Designing a minibinder against a Jeotgalibacillus HD domain-containing protein

The starting design is a helical minibinder of 82 residues that rests its first and third helices against the target, an HD domain-containing protein from Jeotgalibacillus. All structures and binding outcomes here are computed predictions, not measurements.

Target sequence: MKVTREQINIAESAVREFYEKDTTGHGWDHIIRVKNLALKIAHIEGADNDHLIELISLLHDAGDTKLHPSEHGAESFLRGIIEKLNLNEQNRQTLFSLIRSVSYRKRHLYSGNQESKIVSDADRLDAIGAIGVARAFTYGGANRMKLHSQKTDEETVISHFDDKLLHLRDMMHTKTGYKIAVERDRFLKVFKDQFLNEWNGKK

Starting design: MSPYDGLSPAERLAARRERRERHFALIDSKDIPDPYAAIARERGRDSAGLSRAEKRAAYRADLAQDSRDNDEDWAEVMRQER

On helix 1, the binder's R17, R20, E21 and F24 gather around the target's M171, while D28 pairs with the target's K164. Helix 3 begins with R52, R56 and R60 facing an acidic stretch of the target from D153 to D163. It crosses the target's R169 and D170, then lays W74 and M78 against the target's K175 and Y178.

Mutations always refer to binder residues. Each mutant is made from and compared with the baseline, the best design so far, which is initially the starting design.

1. Q: What does N70D, in helix 3, do? A: The modelled interaction is about as strong as before. N70 rests against the target's D170, and aspartate puts a like charge beside it. New contacts elsewhere, including those of the binder's Y59 with the target's D163, may offset the repulsion. The baseline stays.

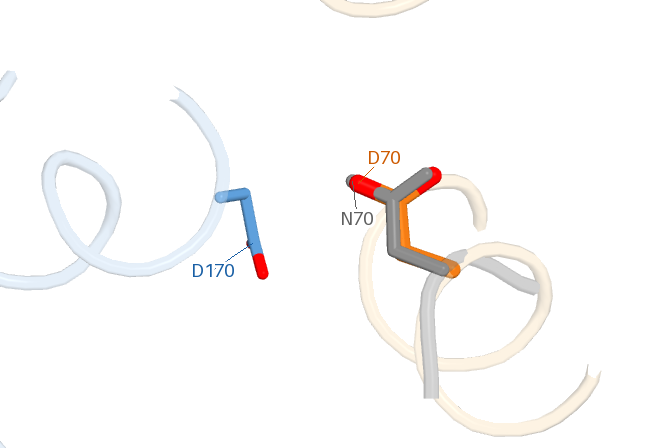
N70D beside the target's D170, with the old side chain in gray, the new one in orange and target residues in blue. Each close-up shows one of several predicted models, with close polar atoms joined by dashes; only those that persist from model to model count as bonds in the text.

2. Q: How does V77Q, late in helix 3, fare? A: Predicted binding holds level. Neither valine nor glutamine keeps a steady contact with the target, so the added polar group has no evident partner. The mutation is not kept.

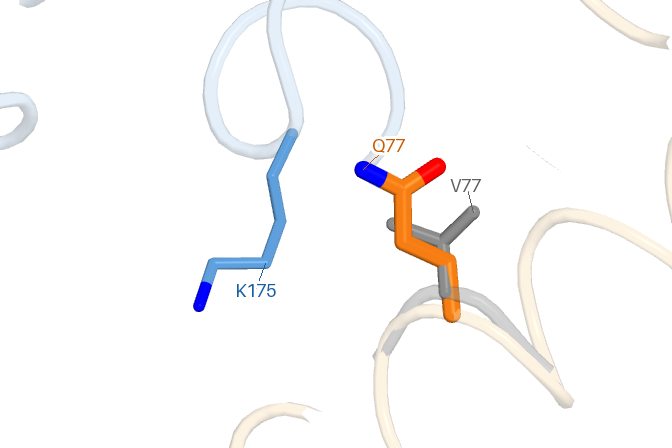
V77Q, shown with the target's K175.

3. Q: What follows from E21R in helix 1 with S67G and N70E in helix 3? A: The modelled interaction gets far weaker, and the binder can no longer be placed reliably. In the baseline, E21 pairs with the target's R107 and R124, S67 hydrogen-bonds to its R169 and D170, and N70 touches D170. Charge repulsion at positions 21 and 70, or a helix loosened by glycine, could contribute, but none is tested alone. The baseline stands.

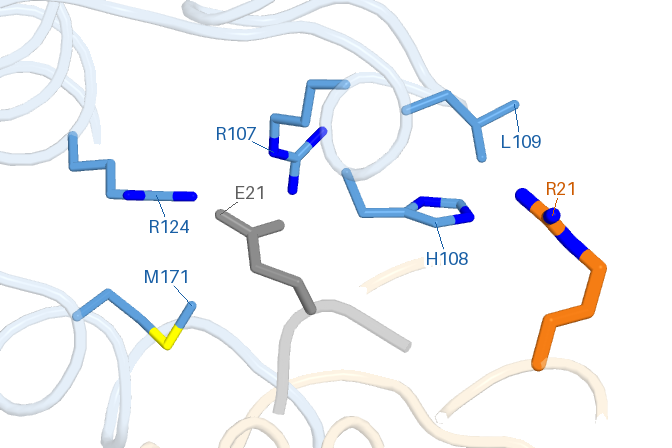
E21R, with the mutant laid onto the earlier design's pose, among the target's R107, R124 and M171.

4. Q: What is the effect of R60K, in helix 3? A: The modelled strength hardly changes. R60 lies against the target's D162 and forms a salt bridge with D163, whereas lysine only grazes D162. The binder's R52 and R56 also lose their bridges to the target's E155, so these charge pairs appear dispensable. R60 is retained.

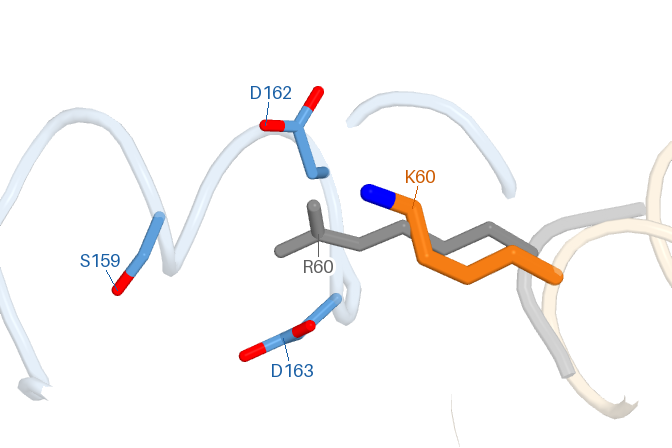
R60K near the target's S159, D162 and D163.

5. Q: How do R17H, E21L and D28N, all in helix 1, work together? A: They weaken the modelled interaction. Histidine keeps R17's contacts with the target's M171 and H173 and adds a hydrogen bond to R124, but loses the one to the M172 backbone. Leucine still touches the target's R107 and M171 without glutamate's salt bridges, and N28 gives up the pairing with the target's K164. The cost cannot be assigned to one mutation, and all are discarded.

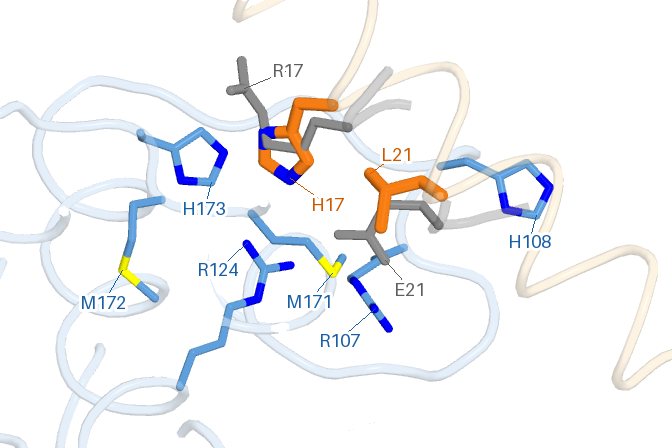
R17H and E21L with the target's R107, R124, M171, M172 and H173.

6. Q: What happens with R60N, in helix 3? A: The predicted interaction is much the same. The short, neutral asparagine loses arginine's contacts with the target's D162 and D163 and finds no steady replacement. Together with R60K, this suggests that position 60 contributes little. The baseline is unchanged.

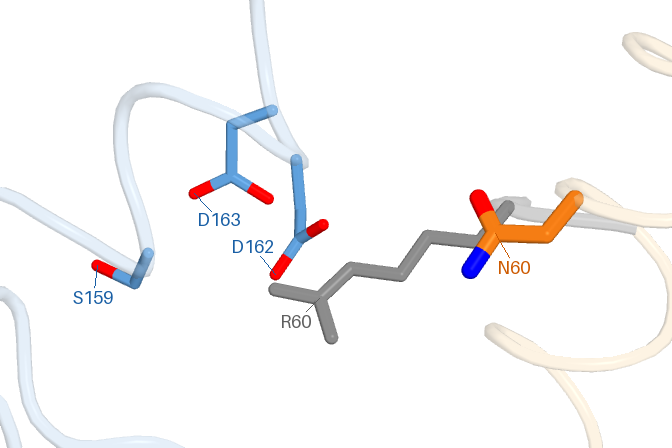
R60N near the target's S159, D162 and D163.

7. Q: And R82Q, at the binder's C-terminus? A: There is no appreciable change in modelled binding. Neither residue at this loop position engages the target steadily, which probably explains why the charge makes little difference. It is not carried forward.

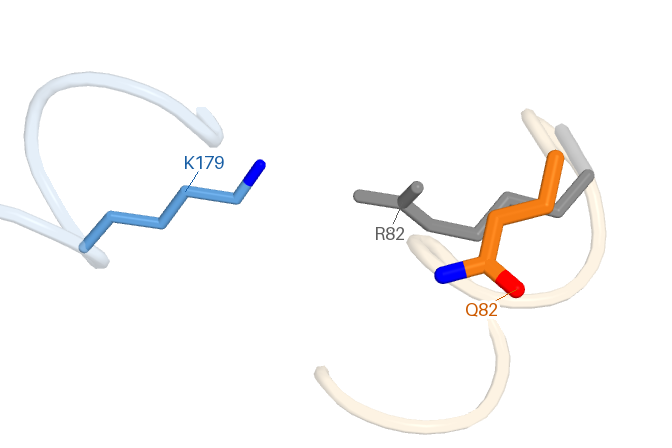
R82Q, shown with the target's K179.

8. Q: What comes of E21R in helix 1 with R56P and D71Y in helix 3? A: The modelled interaction becomes much weaker, and the binder shifts. R21 leaves glutamate's partners, the target's R107 and R124, and takes over contacts with M171 and H173 that the binder's R17 loses. Proline, which tends to disrupt helices, removes R56's bonds to the target's T152, E154, E155, S159 and D163. Y71 leans on the target's R169 but cannot form aspartate's salt bridge. Any of these may matter, and none is kept.

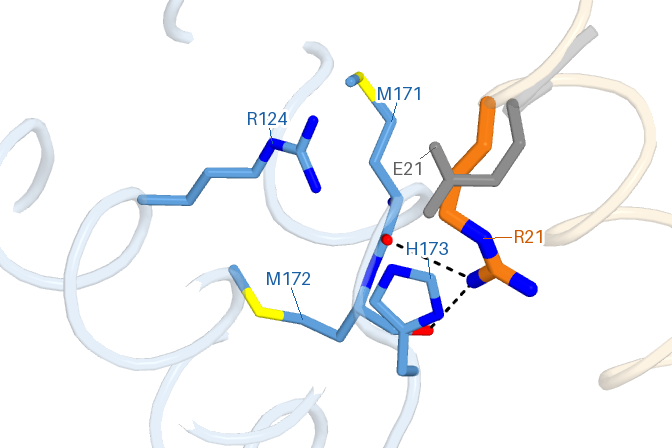
E21R, with the old binder laid onto the new pose, beside the target's R124, M171, M172 and H173.

9. Q: What does M78L, late in helix 3, change? A: Predicted strength stays about even. Leucine covers the target's K175, Y178 and K179 just as methionine does. The aromatic ring and the lysines' carbon chains seem to suit either medium-sized hydrophobic residue. The baseline keeps M78.

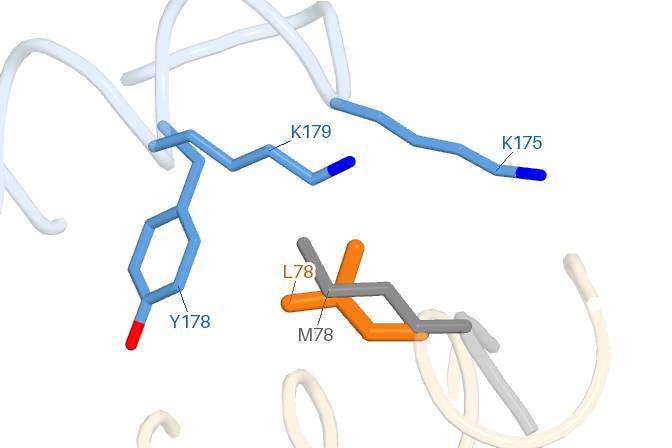
M78L against the target's K175, Y178 and K179.

10. Q: How does D71N, in helix 3, compare? A: The modelled interaction is essentially unchanged. D71 forms a salt bridge with the target's R169 and a hydrogen bond with Y178, but sits near the negative D170. Asparagine keeps only a hydrogen bond to R169 while removing that repulsion, so gain and loss may cancel. D71 stays.

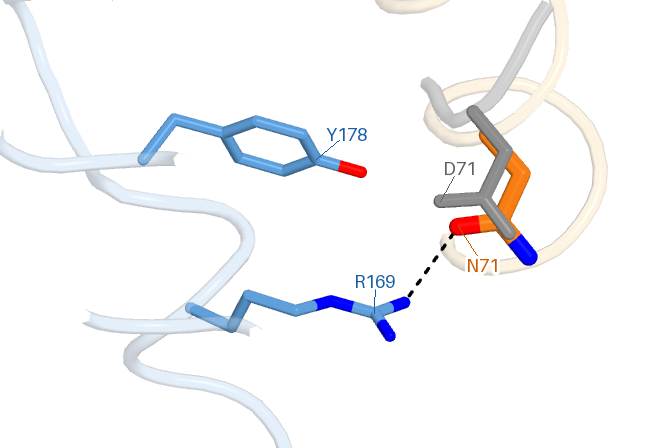
D71N with the target's R169 and Y178.

11. Q: What results from Y59K, S67L and M78W, all in helix 3? A: Modelled binding weakens sharply, and the pose moves. Like tyrosine, K59 only brushes the target. Leucine trades serine's hydrogen bonds to the target's R169 and D170 for simple contact with D170, and tryptophan keeps the target's Y178 and K179 but loses K175. On helix 1, R17 loses its hydrogen bonds to the target's M172 and H173. Added bulk may displace the binder, though no single cause is isolated. The mutant is dropped.

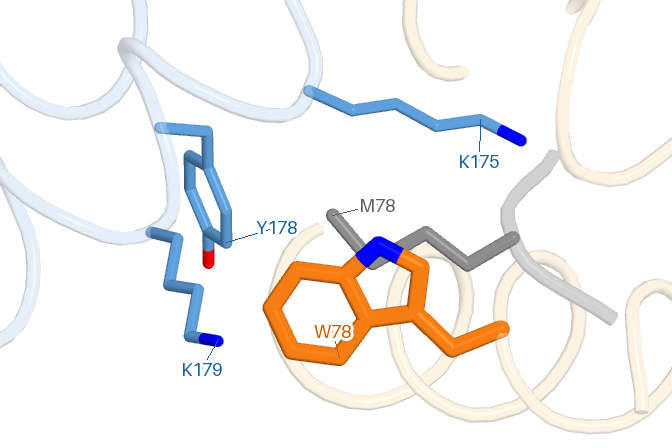
M78W with the target's K175, Y178 and K179.

12. Q: What about R17K in helix 1 with Y59F and D71P in helix 3? A: The result is a far weaker modelled interaction. Lysine keeps arginine's contacts with the target's M171 and M172 but loses H173. F59, like tyrosine, just skims the target's D163. Proline abandons aspartate's bonds to the target's R169 and Y178. Since D71N is tolerated, a distorted helix or the change at position 17 seems a likelier cause than lost charge at 71. The baseline remains.

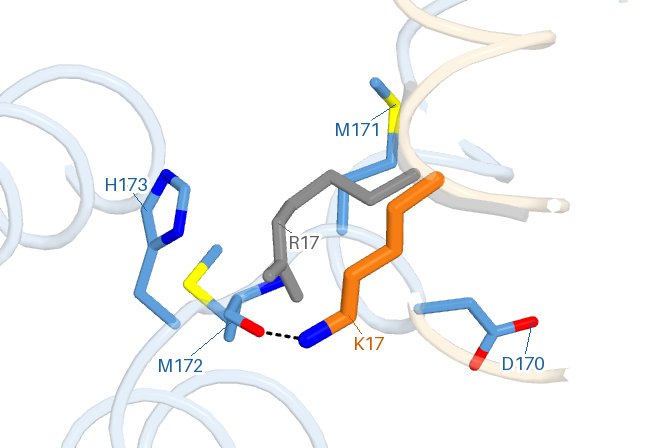
R17K beside the target's D170, M171, M172 and H173.

13. Q: How does R17I in helix 1 fare with N70R and E81D in helix 3? A: The predicted interaction gets weaker. Isoleucine still touches the target's M171 and H173 but cannot make arginine's hydrogen bonds. R70 stays against the target's D170 and gains a bond to its backbone, while D81 preserves the salt bridge to the target's K175. Position 17 is a plausible cause, though it never changes alone. These mutations are set aside.

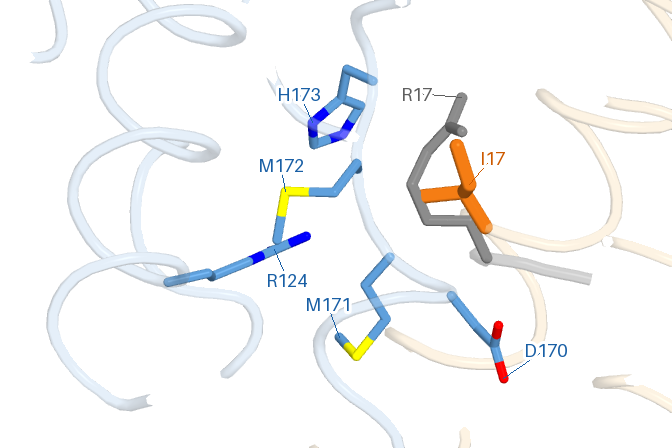
R17I with the target's R124, M171, M172 and H173.

14. Q: What does V77L, in helix 3, do? A: It leaves modelled binding about where it was. Leucine, like valine and glutamine, makes no lasting target contact, so this position seems to lie outside the interface. V77 is retained.

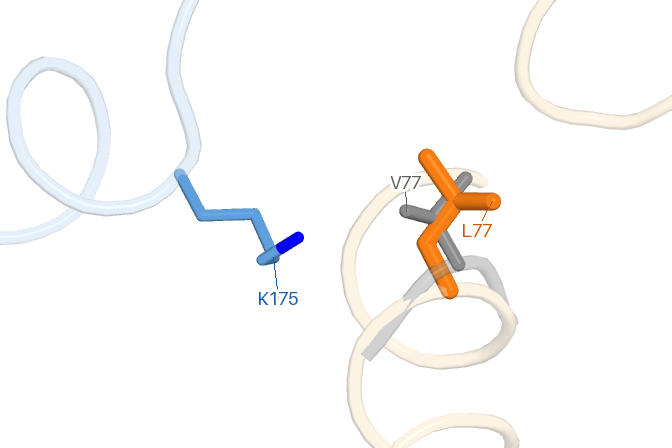
V77L, shown with the target's K175.

15. Q: What is the effect of E21A, in helix 1? A: The modelled interaction gets stronger. Alanine gives up glutamate's contact with the target's M171 and its salt bridges to R107 and R124, touching Y104 instead. The binder's E18 now pairs with R107, and its F24 and D28 also reach Y104. A small side chain may let the helix settle more comfortably, which fits the weaker predictions for mutants containing arginine or leucine here, although those carry other changes. This mutant becomes the baseline.

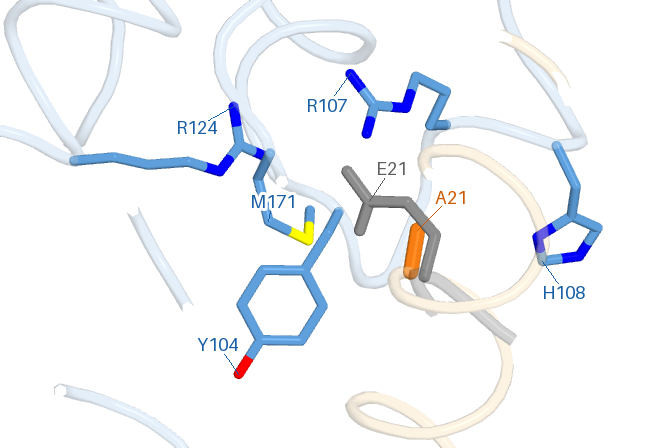
E21A among the target's Y104, R107, R124 and M171.

16. Q: What happens with R20I and A25D in helix 1 plus E72A in helix 3? A: Predicted binding strengthens. In this baseline, R20's steady contact is with the target's M171, a hydrophobic partner that isoleucine also meets. A25 only grazes the target's Y104 and R105, whereas aspartate forms a salt bridge with R107 as the binder's E18 lets go. Position 72 has no steady contact either way. The binder's A21 and F24 leave Y104, with A21 reaching M171 and F24 gaining the target's H167. Hydrophobic fit and the new charge pair may both help, but the credit cannot be divided. All three mutations join the baseline.

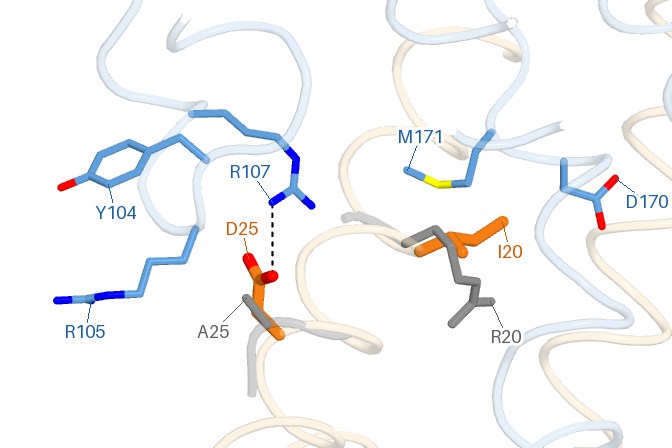
R20I and A25D with the target's Y104, R105, R107, D170 and M171.

17. Q: What follows from F24L in helix 1 with R56E and D71A in helix 3? A: The modelled interaction is weaker. F24 spans the target's K164, H167, L168 and M171, while the smaller leucine reaches only M171. E56 replaces arginine's network of bonds with a like charge near the target's D163. A71 loses the bridge to the target's R169 and scarcely reaches Y178. Each loss could contribute, and the baseline is kept.

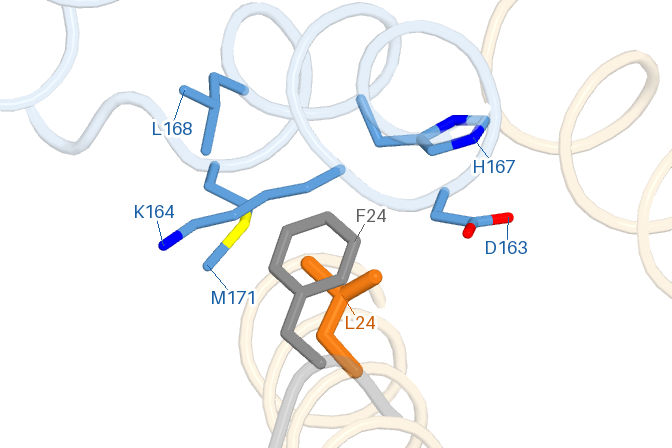
F24L with the target's K164, H167, L168 and M171.

The best design overall is mutant 16, which carries R20I, E21A, A25D and E72A. Its predicted interaction is stronger than the starting design's, and its interface is modelled with confidence.

Final design: MSPYDGLSPAERLAARRERIARHFDLIDSKDIPDPYAAIARERGRDSAGLSRAEKRAAYRADLAQDSRDNDADWAEVMRQER

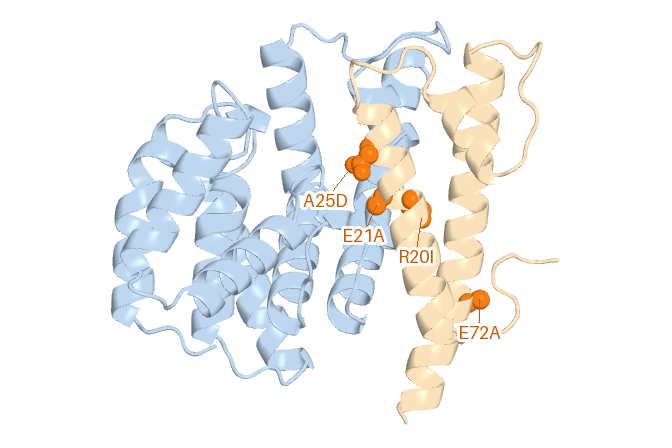
The whole final complex, with the target in pale blue, the binder in pale orange and side chains that differ from the start as orange spheres.

What does this target want from a binder? The predictions favor hydrophobic cover for its M171, supplied by the binder's I20, a small A21 and an aromatic F24 that also reaches the target's H167 and L168. Only the benefit of alanine at 21 is shown in isolation. Around this patch, the favored design uses R17 to hydrogen-bond to the target's M172 and H173, and acidic D25 and D28 to meet its R107 and K164.

Along helix 3, the predictions favor keeping R56 against the target's acidic stretch, a small polar residue at 67, and aspartate or asparagine at 71 facing the target's R169. W74, which is never varied, and methionine or leucine at 78 cover the target's K175 and Y178. Positions 60, 77 and 82 tolerate the substitutions tried, and 70 accepts aspartate.

The predictions argue against replacing R17 or R56, shrinking F24, putting arginine at 21, placing proline in helix 3, or adding bulk at 67 and 78. These cautions all come from combined mutations, so each remains an inference.